# Refining a minibinder against a scoulerine methyltransferase-like protein

The starting design was a 94-residue minibinder that lay with its first and third helices against a largely helical, aromatic-rich face of an (S)-scoulerine 9-O-methyltransferase-like protein from Juglandaceae. All structures and binding effects described here were computed, not measured.

Target, possibly a single domain: MEVQEDGDHFISLQLAGLASAQMALRAAIDLKVFSIIADARPDAHLSAAEITSKIPTKDPSSAACTLERMLRVLGANSILSIARKPLGNNGEHGCHEWTYGLTKKSRCLVSSSTTDEATFSTSFILLVTEREMLESQRMIKDAVLDPRRSPFYKAYGVNFYDYMGEKPRLRQLFNEFRS

Starting binder: MSEEEKYILEFIEEMEEFKNAFVEAATEGGKKPTKKQKKLLRNQAKILAEIALGLYPVVKKLSEKDKRRLSEGAAFIRYVDLFLVDYNSEDDEE

Predicted complex (target, then binder):
Amino acid sequence: MEVQEDGDHFISLQLAGLASAQMALRAAIDLKVFSIIADARPDAHLSAAEITSKIPTKDPSSAACTLERMLRVLGANSILSIARKPLGNNGEHGCHEWTYGLTKKSRCLVSSSTTDEATFSTSFILLVTEREMLESQRMIKDAVLDPRRSPFYKAYGVNFYDYMGEKPRLRQLFNEFRS
Amino acid sequence: MSEEEKYILEFIEEMEEFKNAFVEAATEGGKKPTKKQKKLLRNQAKILAEIALGLYPVVKKLSEKDKRRLSEGAAFIRYVDLFLVDYNSEDDEE
């Protein structure tokens, strides 16, 4: 790995960043970033601007900057491969652009994947980053302090099965785990 | 295949069976779960989640496919165990 965005190896700081990494991963799936890179060519590395050009956005130049911050998080977590590309004529000195490619891990997140691993990984990432699941995750402390009900129940006031009975979209997402 | 490998492969299968049963209960494949079904799932989740925490280095002997199955099952059961199951509810409509 030629460059890591954070460069920090302290374990507690890495753990503190996991929520951001998780949500960056969810965003990349929603925006089809992995498919955009895969469709360009075998082993492509694309700049943030190149990736952004395939995403419908209201402000492409600002979007590219925002996207690149997201891509760096994924690179720092080894989901994307980061490489430098010279800018200007014949790679003029000091002018470089960061580019992003797939890794073995992120190839399974391309939307056309057919493997069982790709299906579970994508579905699980989508599930655990849904609002209901994120709100349940915030309730671990409350469930320790009063263990009568699950973190899910503390977030939503009903047990999981009853909640699911009234939420067809969440049921549909859960159905993706049937094997 | 060693006895340890056979045990872990059986455990993987049990986690996959639990996942499918839990999804069925959650998604109305048959109906909302009965009190008996909820109790069974609760007991299974507890046992499987505890075993998943204690897995030993035998994992490195598994095929890449079986390592993935183990990782997937463990991720699913740990999430259900930590966040979704009401273990201590006396007023739950079980």

Binder helix 1 covered target F160, Y161 and F174, while helix 3 ran from target E117 past F124 to F152. The following loop met target R149 and S150. Each mutant was made from, and compared with, the current lead, initially this design.

## Mutant 1

The binder replacements were N20→Y, E72→Y and F76→L. N20 had hydrogen-bonded to target S179, while E72 and F76 had rested on target F120 and F177, respectively. The mutant was predicted to bind more weakly. It could not be placed reliably on the target, so the cause remained unclear.

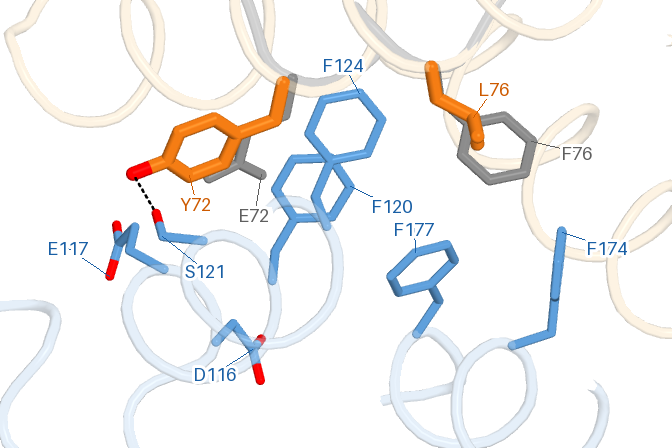
Binder E72→Y and F76→L near target F120 and F177, with old side chains gray, new ones orange and target residues blue. Throughout, dashed lines are the polar contacts of just the one model drawn; the text counts only contacts that most of the models share.

## Mutant 2

F22→Y, E72→M and D92→E came next. F22 had nestled among target F160, Y161 and F174, E72 had touched target F120, and D92 had no lasting contact. Predicted binding was about the same. Y22 kept all three aromatic partners and M72 reached target E117 as well as F120, suggesting that both sites had some room.

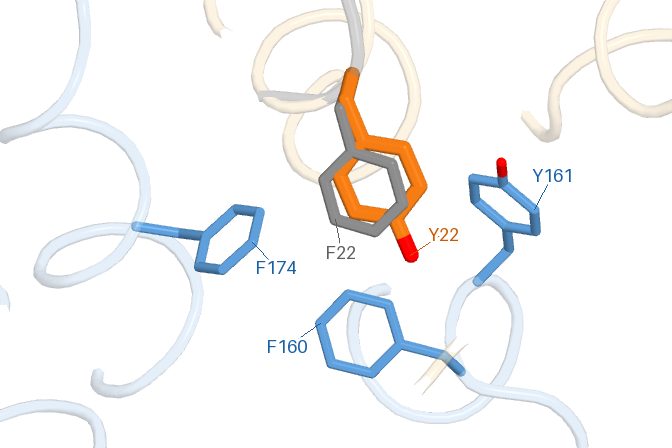
Binder F22→Y beside target F160, Y161 and F174.

## Mutant 3

K19→R and S89→A altered residues that had hydrogen-bonded to the target, K19 to S179 and the F177 backbone, S89 to R149. The modelled affinity hardly moved. R19 lost the S179 bond but reached target F120, while A89 only grazed the target and binder D86 lost its salt bridge to target R149. New packing may have offset the polar losses.

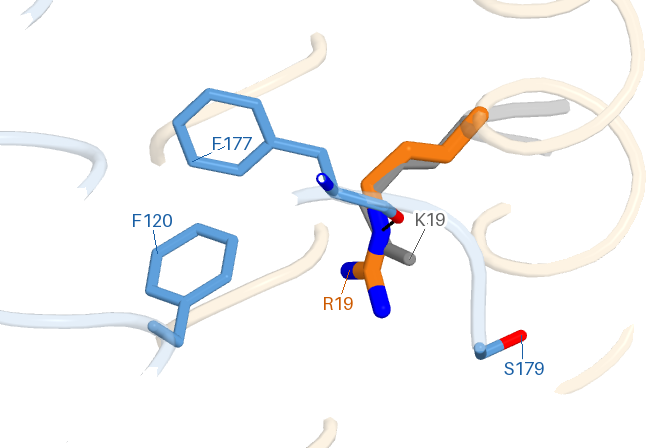
Binder K19→R near target F120, F177 and S179.

## Mutant 4

This mutant combined F22→N, F83→L and D86→R. F22 had occupied the target's aromatic cluster, F83 had lain against target S136, Q137, I140 and P151, and D86 had bonded to target R149 and S150. Far weaker binding was predicted, with no dependable pose. Removing two rings and placing a positive charge beside target R149 could each have contributed.

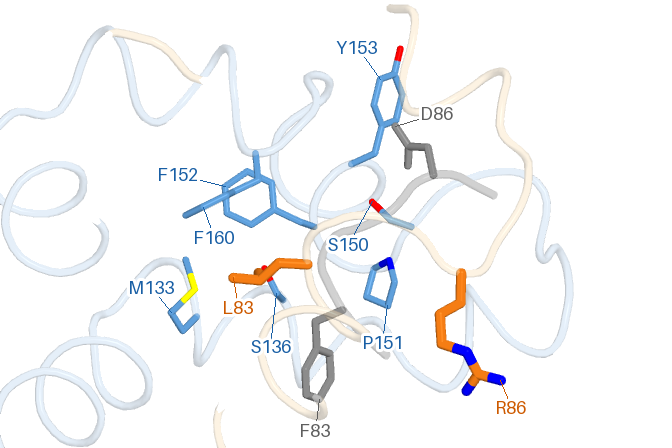
Binder F83→L and D86→R near target S136, S150, P151 and F152.

## Mutant 5

V23→L and L84→F enlarged two hydrophobic residues. V23 had touched target F174 and R178, and L84 target F152 and F160. The pair was predicted to bind more weakly, and its placement was uncertain. Crowding at either site was a possible cause.

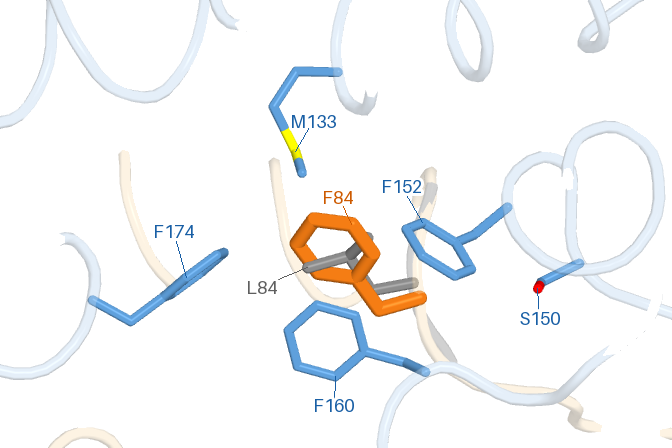
Binder L84→F near target F152, F160 and F174.

## Mutant 6

The replacements E24→F, E72→N and F76→A affected a salt bridge to target R178 and packing on target F120 and F177, respectively. Predicted binding was essentially unchanged. F24 lay against target R178 and N72 stayed on F120, while A76 only brushed F124. The salt bridge and the ring at 76 therefore seemed dispensable in this combination.

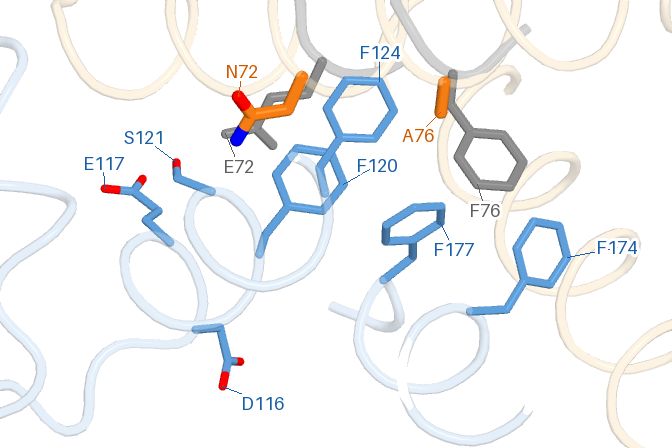
Binder F76→A and E72→N near target F120, F124 and F177.

## Mutant 7

Y79→H was made alone. The tyrosine had covered target F124, V128 and M133, hydrogen-bonding to Q137 and the M133 backbone. This mutant was predicted to bind more tightly and became the current lead.

H79 kept target F124 and V128 but neither hydrogen bond. Elsewhere, binder E28 gained a salt bridge to target R178, while binder K32 lost one to target D162. A ring without the hydroxyl may have fitted this greasy patch better, since burying a hydroxyl costs its bonds to water.

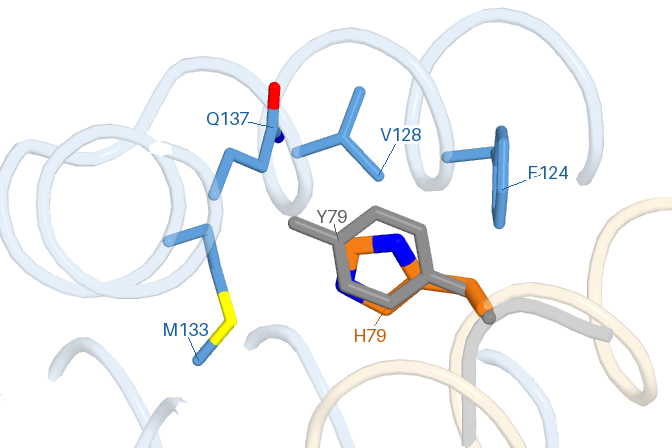
Binder Y79→H beside target F124, V128, M133 and Q137.

## Mutant 8

E28→L, P33→V and L82→M were combined. E28 had paired with target R178, P33 had rested on target Y161, and L82 had skimmed target I140 and P151. The prediction was for weaker binding. V33 kept target Y161 and M82 settled on I140, but L28 could form no salt bridge. That loss, or a looser loop without proline, may have outweighed the added packing.

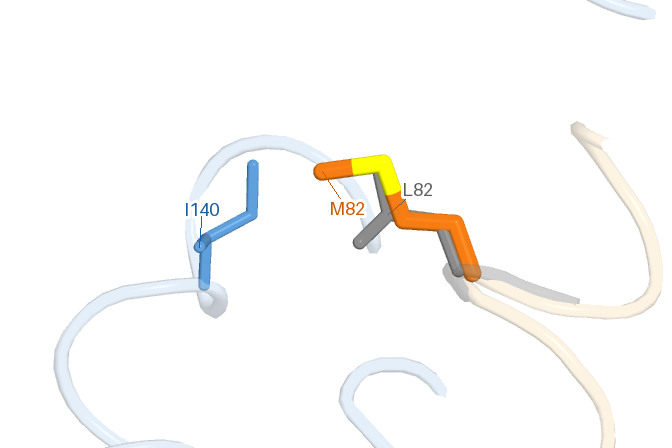
Binder L82→M beside target I140.

## Mutant 9

G30→S and E72→I changed a glycine that grazed target Y161 and the glutamate on target F120. The mutant was predicted to bind much more weakly. S30 found no steady partner, and although I72 reached target F120, F124 and F177, binder F22 and T27 both lost target F174. Isoleucine, which branches close to the backbone, may have shifted how the helices sat.

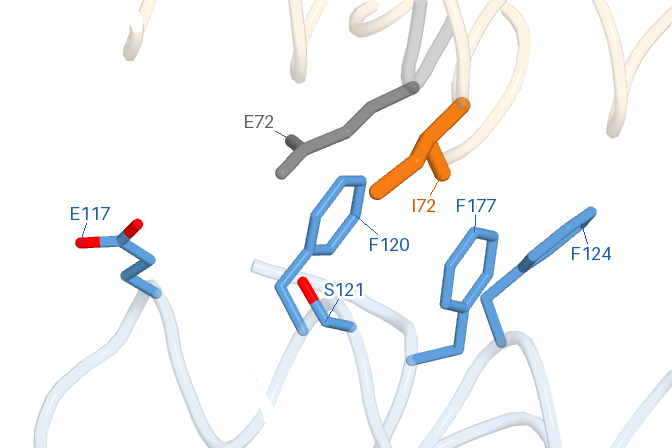
Binder E72→I near target F120, F124 and F177.

## Mutant 10

V23→M was the only replacement. In the current lead, V23 touched target F174, N175, F177 and R178. Methionine was predicted to weaken binding. It kept only the two phenylalanines, and binder N20 lost its bond to the target S179 backbone. As with leucine earlier, a longer side chain seemed to fit less well than compact valine.

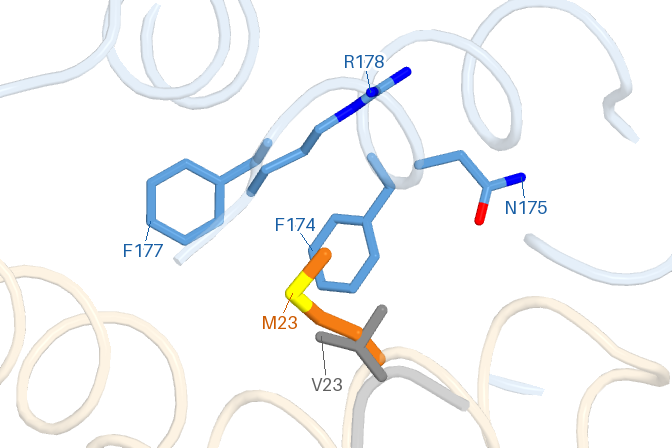
Binder V23→M among target F174, N175, F177 and R178.

## Mutant 11

E72→I was paired with L84→I. E72 had lain on target F120, and L84 against target M133, F152 and F160. Predicted binding became far weaker. I72 kept its partner, but I84 retained only F160 of the three, despite a new backbone hydrogen bond to target S150. Leucine's shape probably suited that pocket better, though either replacement could have been responsible.

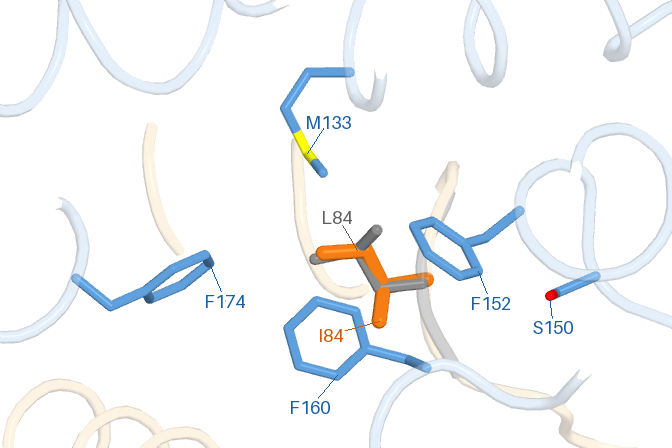
Binder L84→I near target M133, F152 and F160.

## Mutant 12

A26→I accompanied E72→I, at residues that had touched target F174 and F120, respectively. This mutant was predicted to bind far more weakly. I26 reached target F160, Y161, M164 and F174, but binder E28 lost target R178, so the added bulk may have displaced its neighbors. All three mutants containing I72 had fared badly, which made it a suspect, although it was never tested alone.

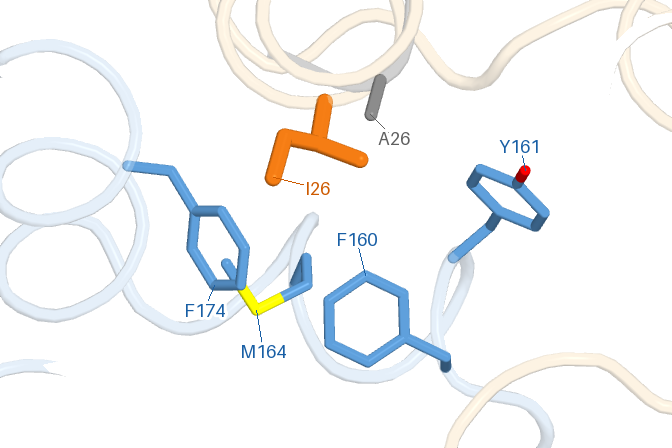
Binder A26→I among target F160, Y161, M164 and F174.

## Mutant 13

G30→S, E72→Q and Y87→P were made together. G30 had brushed target Y161, E72 had touched target F120, and Y87 had no steady partner. Tighter binding was predicted, and all three were carried into the current lead.

S30 hydrogen-bonded to the target Y161 backbone, Q72 stayed on target F120, and P87 lay against target R148 and R149. Glutamine removed a negative charge near target D116 and E117, and proline may have stiffened the loop, but their separate effects were unknown.

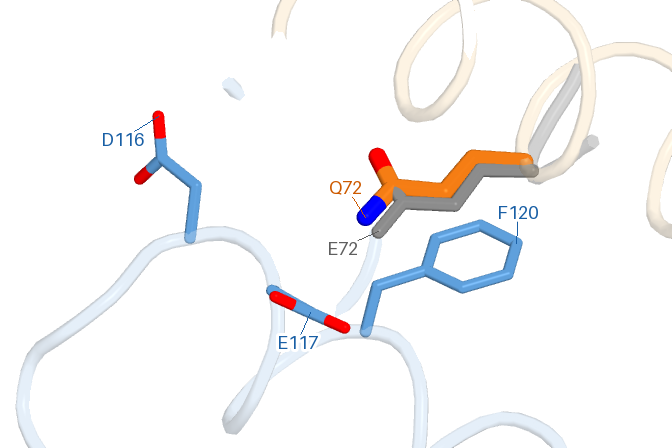
Binder E72→Q near target D116, E117 and F120.

## Mutant 14

L40→E and L82→Y changed a residue with no steady target contact and one that skimmed target I140 and P151. The result was predicted to bind more weakly. E40 made no contact either, and Y82 merely grazed target P151. The contacts offered little explanation, though a charge at 40 might have disturbed the binder's own fold.

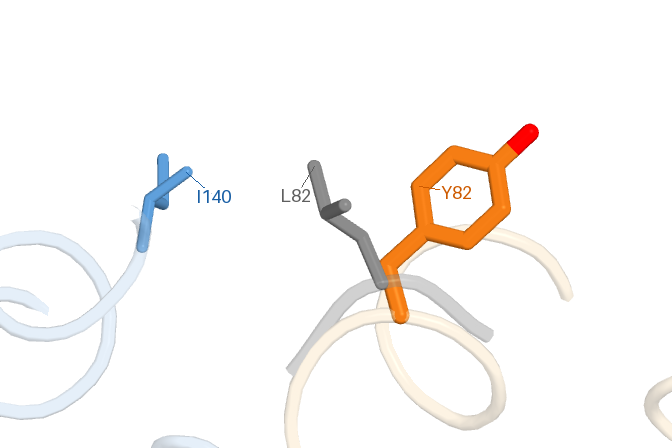
Binder L82→Y near target I140.

## Mutant 15

L70→F was combined with H79→F. L70 had no lasting target contact, while H79 now touched target F124, V128 and M133. The mutant was predicted to bind more tightly and became the current lead.

F79 kept those partners and added target Q137, plausibly because a fully nonpolar ring suited the patch. F70 made no steady contact, but an indirect contribution could not be excluded.

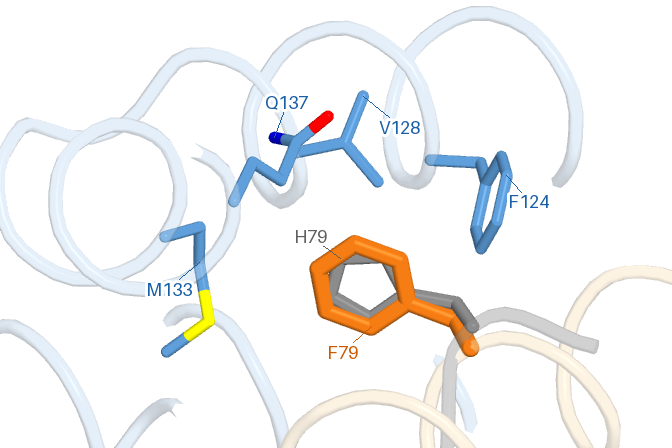
Binder H79→F beside target F124, V128, M133 and Q137.

## What the predictions favor

Mutant 15 was the best design, carrying G30→S, L70→F, E72→Q, Y79→F and Y87→P. It was predicted to bind far more tightly than the starting design, with a confidently modelled interface.

Final binder: MSEEEKYILEFIEEMEEFKNAFVEAATEGSKKPTKKQKKLLRNQAKILAEIALGLYPVVKKLSEKDKRRFSQGAAFIRFVDLFLVDPNSEDDEE

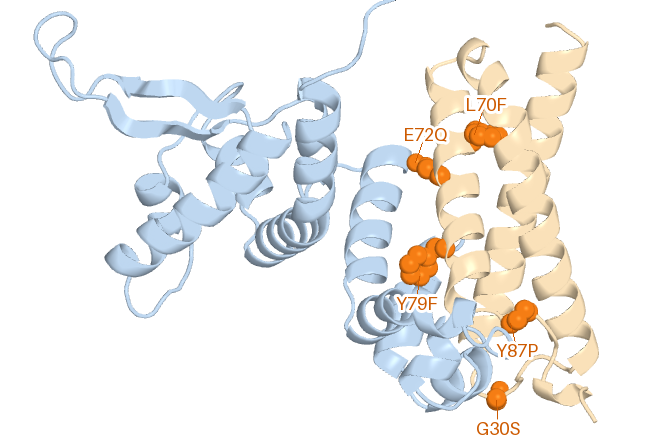
The final complex, with the target pale blue, the binder pale orange and side chains that differ from the start as orange spheres.

The predictions favored close-fitting hydrophobic side chains on the target's aromatic face. At binder position 79, a ring without a hydroxyl did best on target F124, V128 and M133. An aromatic residue at 22 sat among target F160, Y161 and F174, while F83 lay against target I140 and P151, and L84 against target F152 and F160. Compact residues suited binder positions 23 and 26.

Polar contacts framed this core, including binder T27 with target N175 and R178, binder R68 with target E117, and binder D86 with target R149 and S150. Neutral, unbranched glutamine at 72 and proline at 87 were favored as part of a combination.

The clearest thing to avoid was a longer side chain at 23. Isoleucine at 26, 72 or 84, loss of the rings at 22 and 83, and a positive charge at 86 all accompanied much weaker predicted binding, though only in combined mutants. Additional contacts alone did not ensure a better design.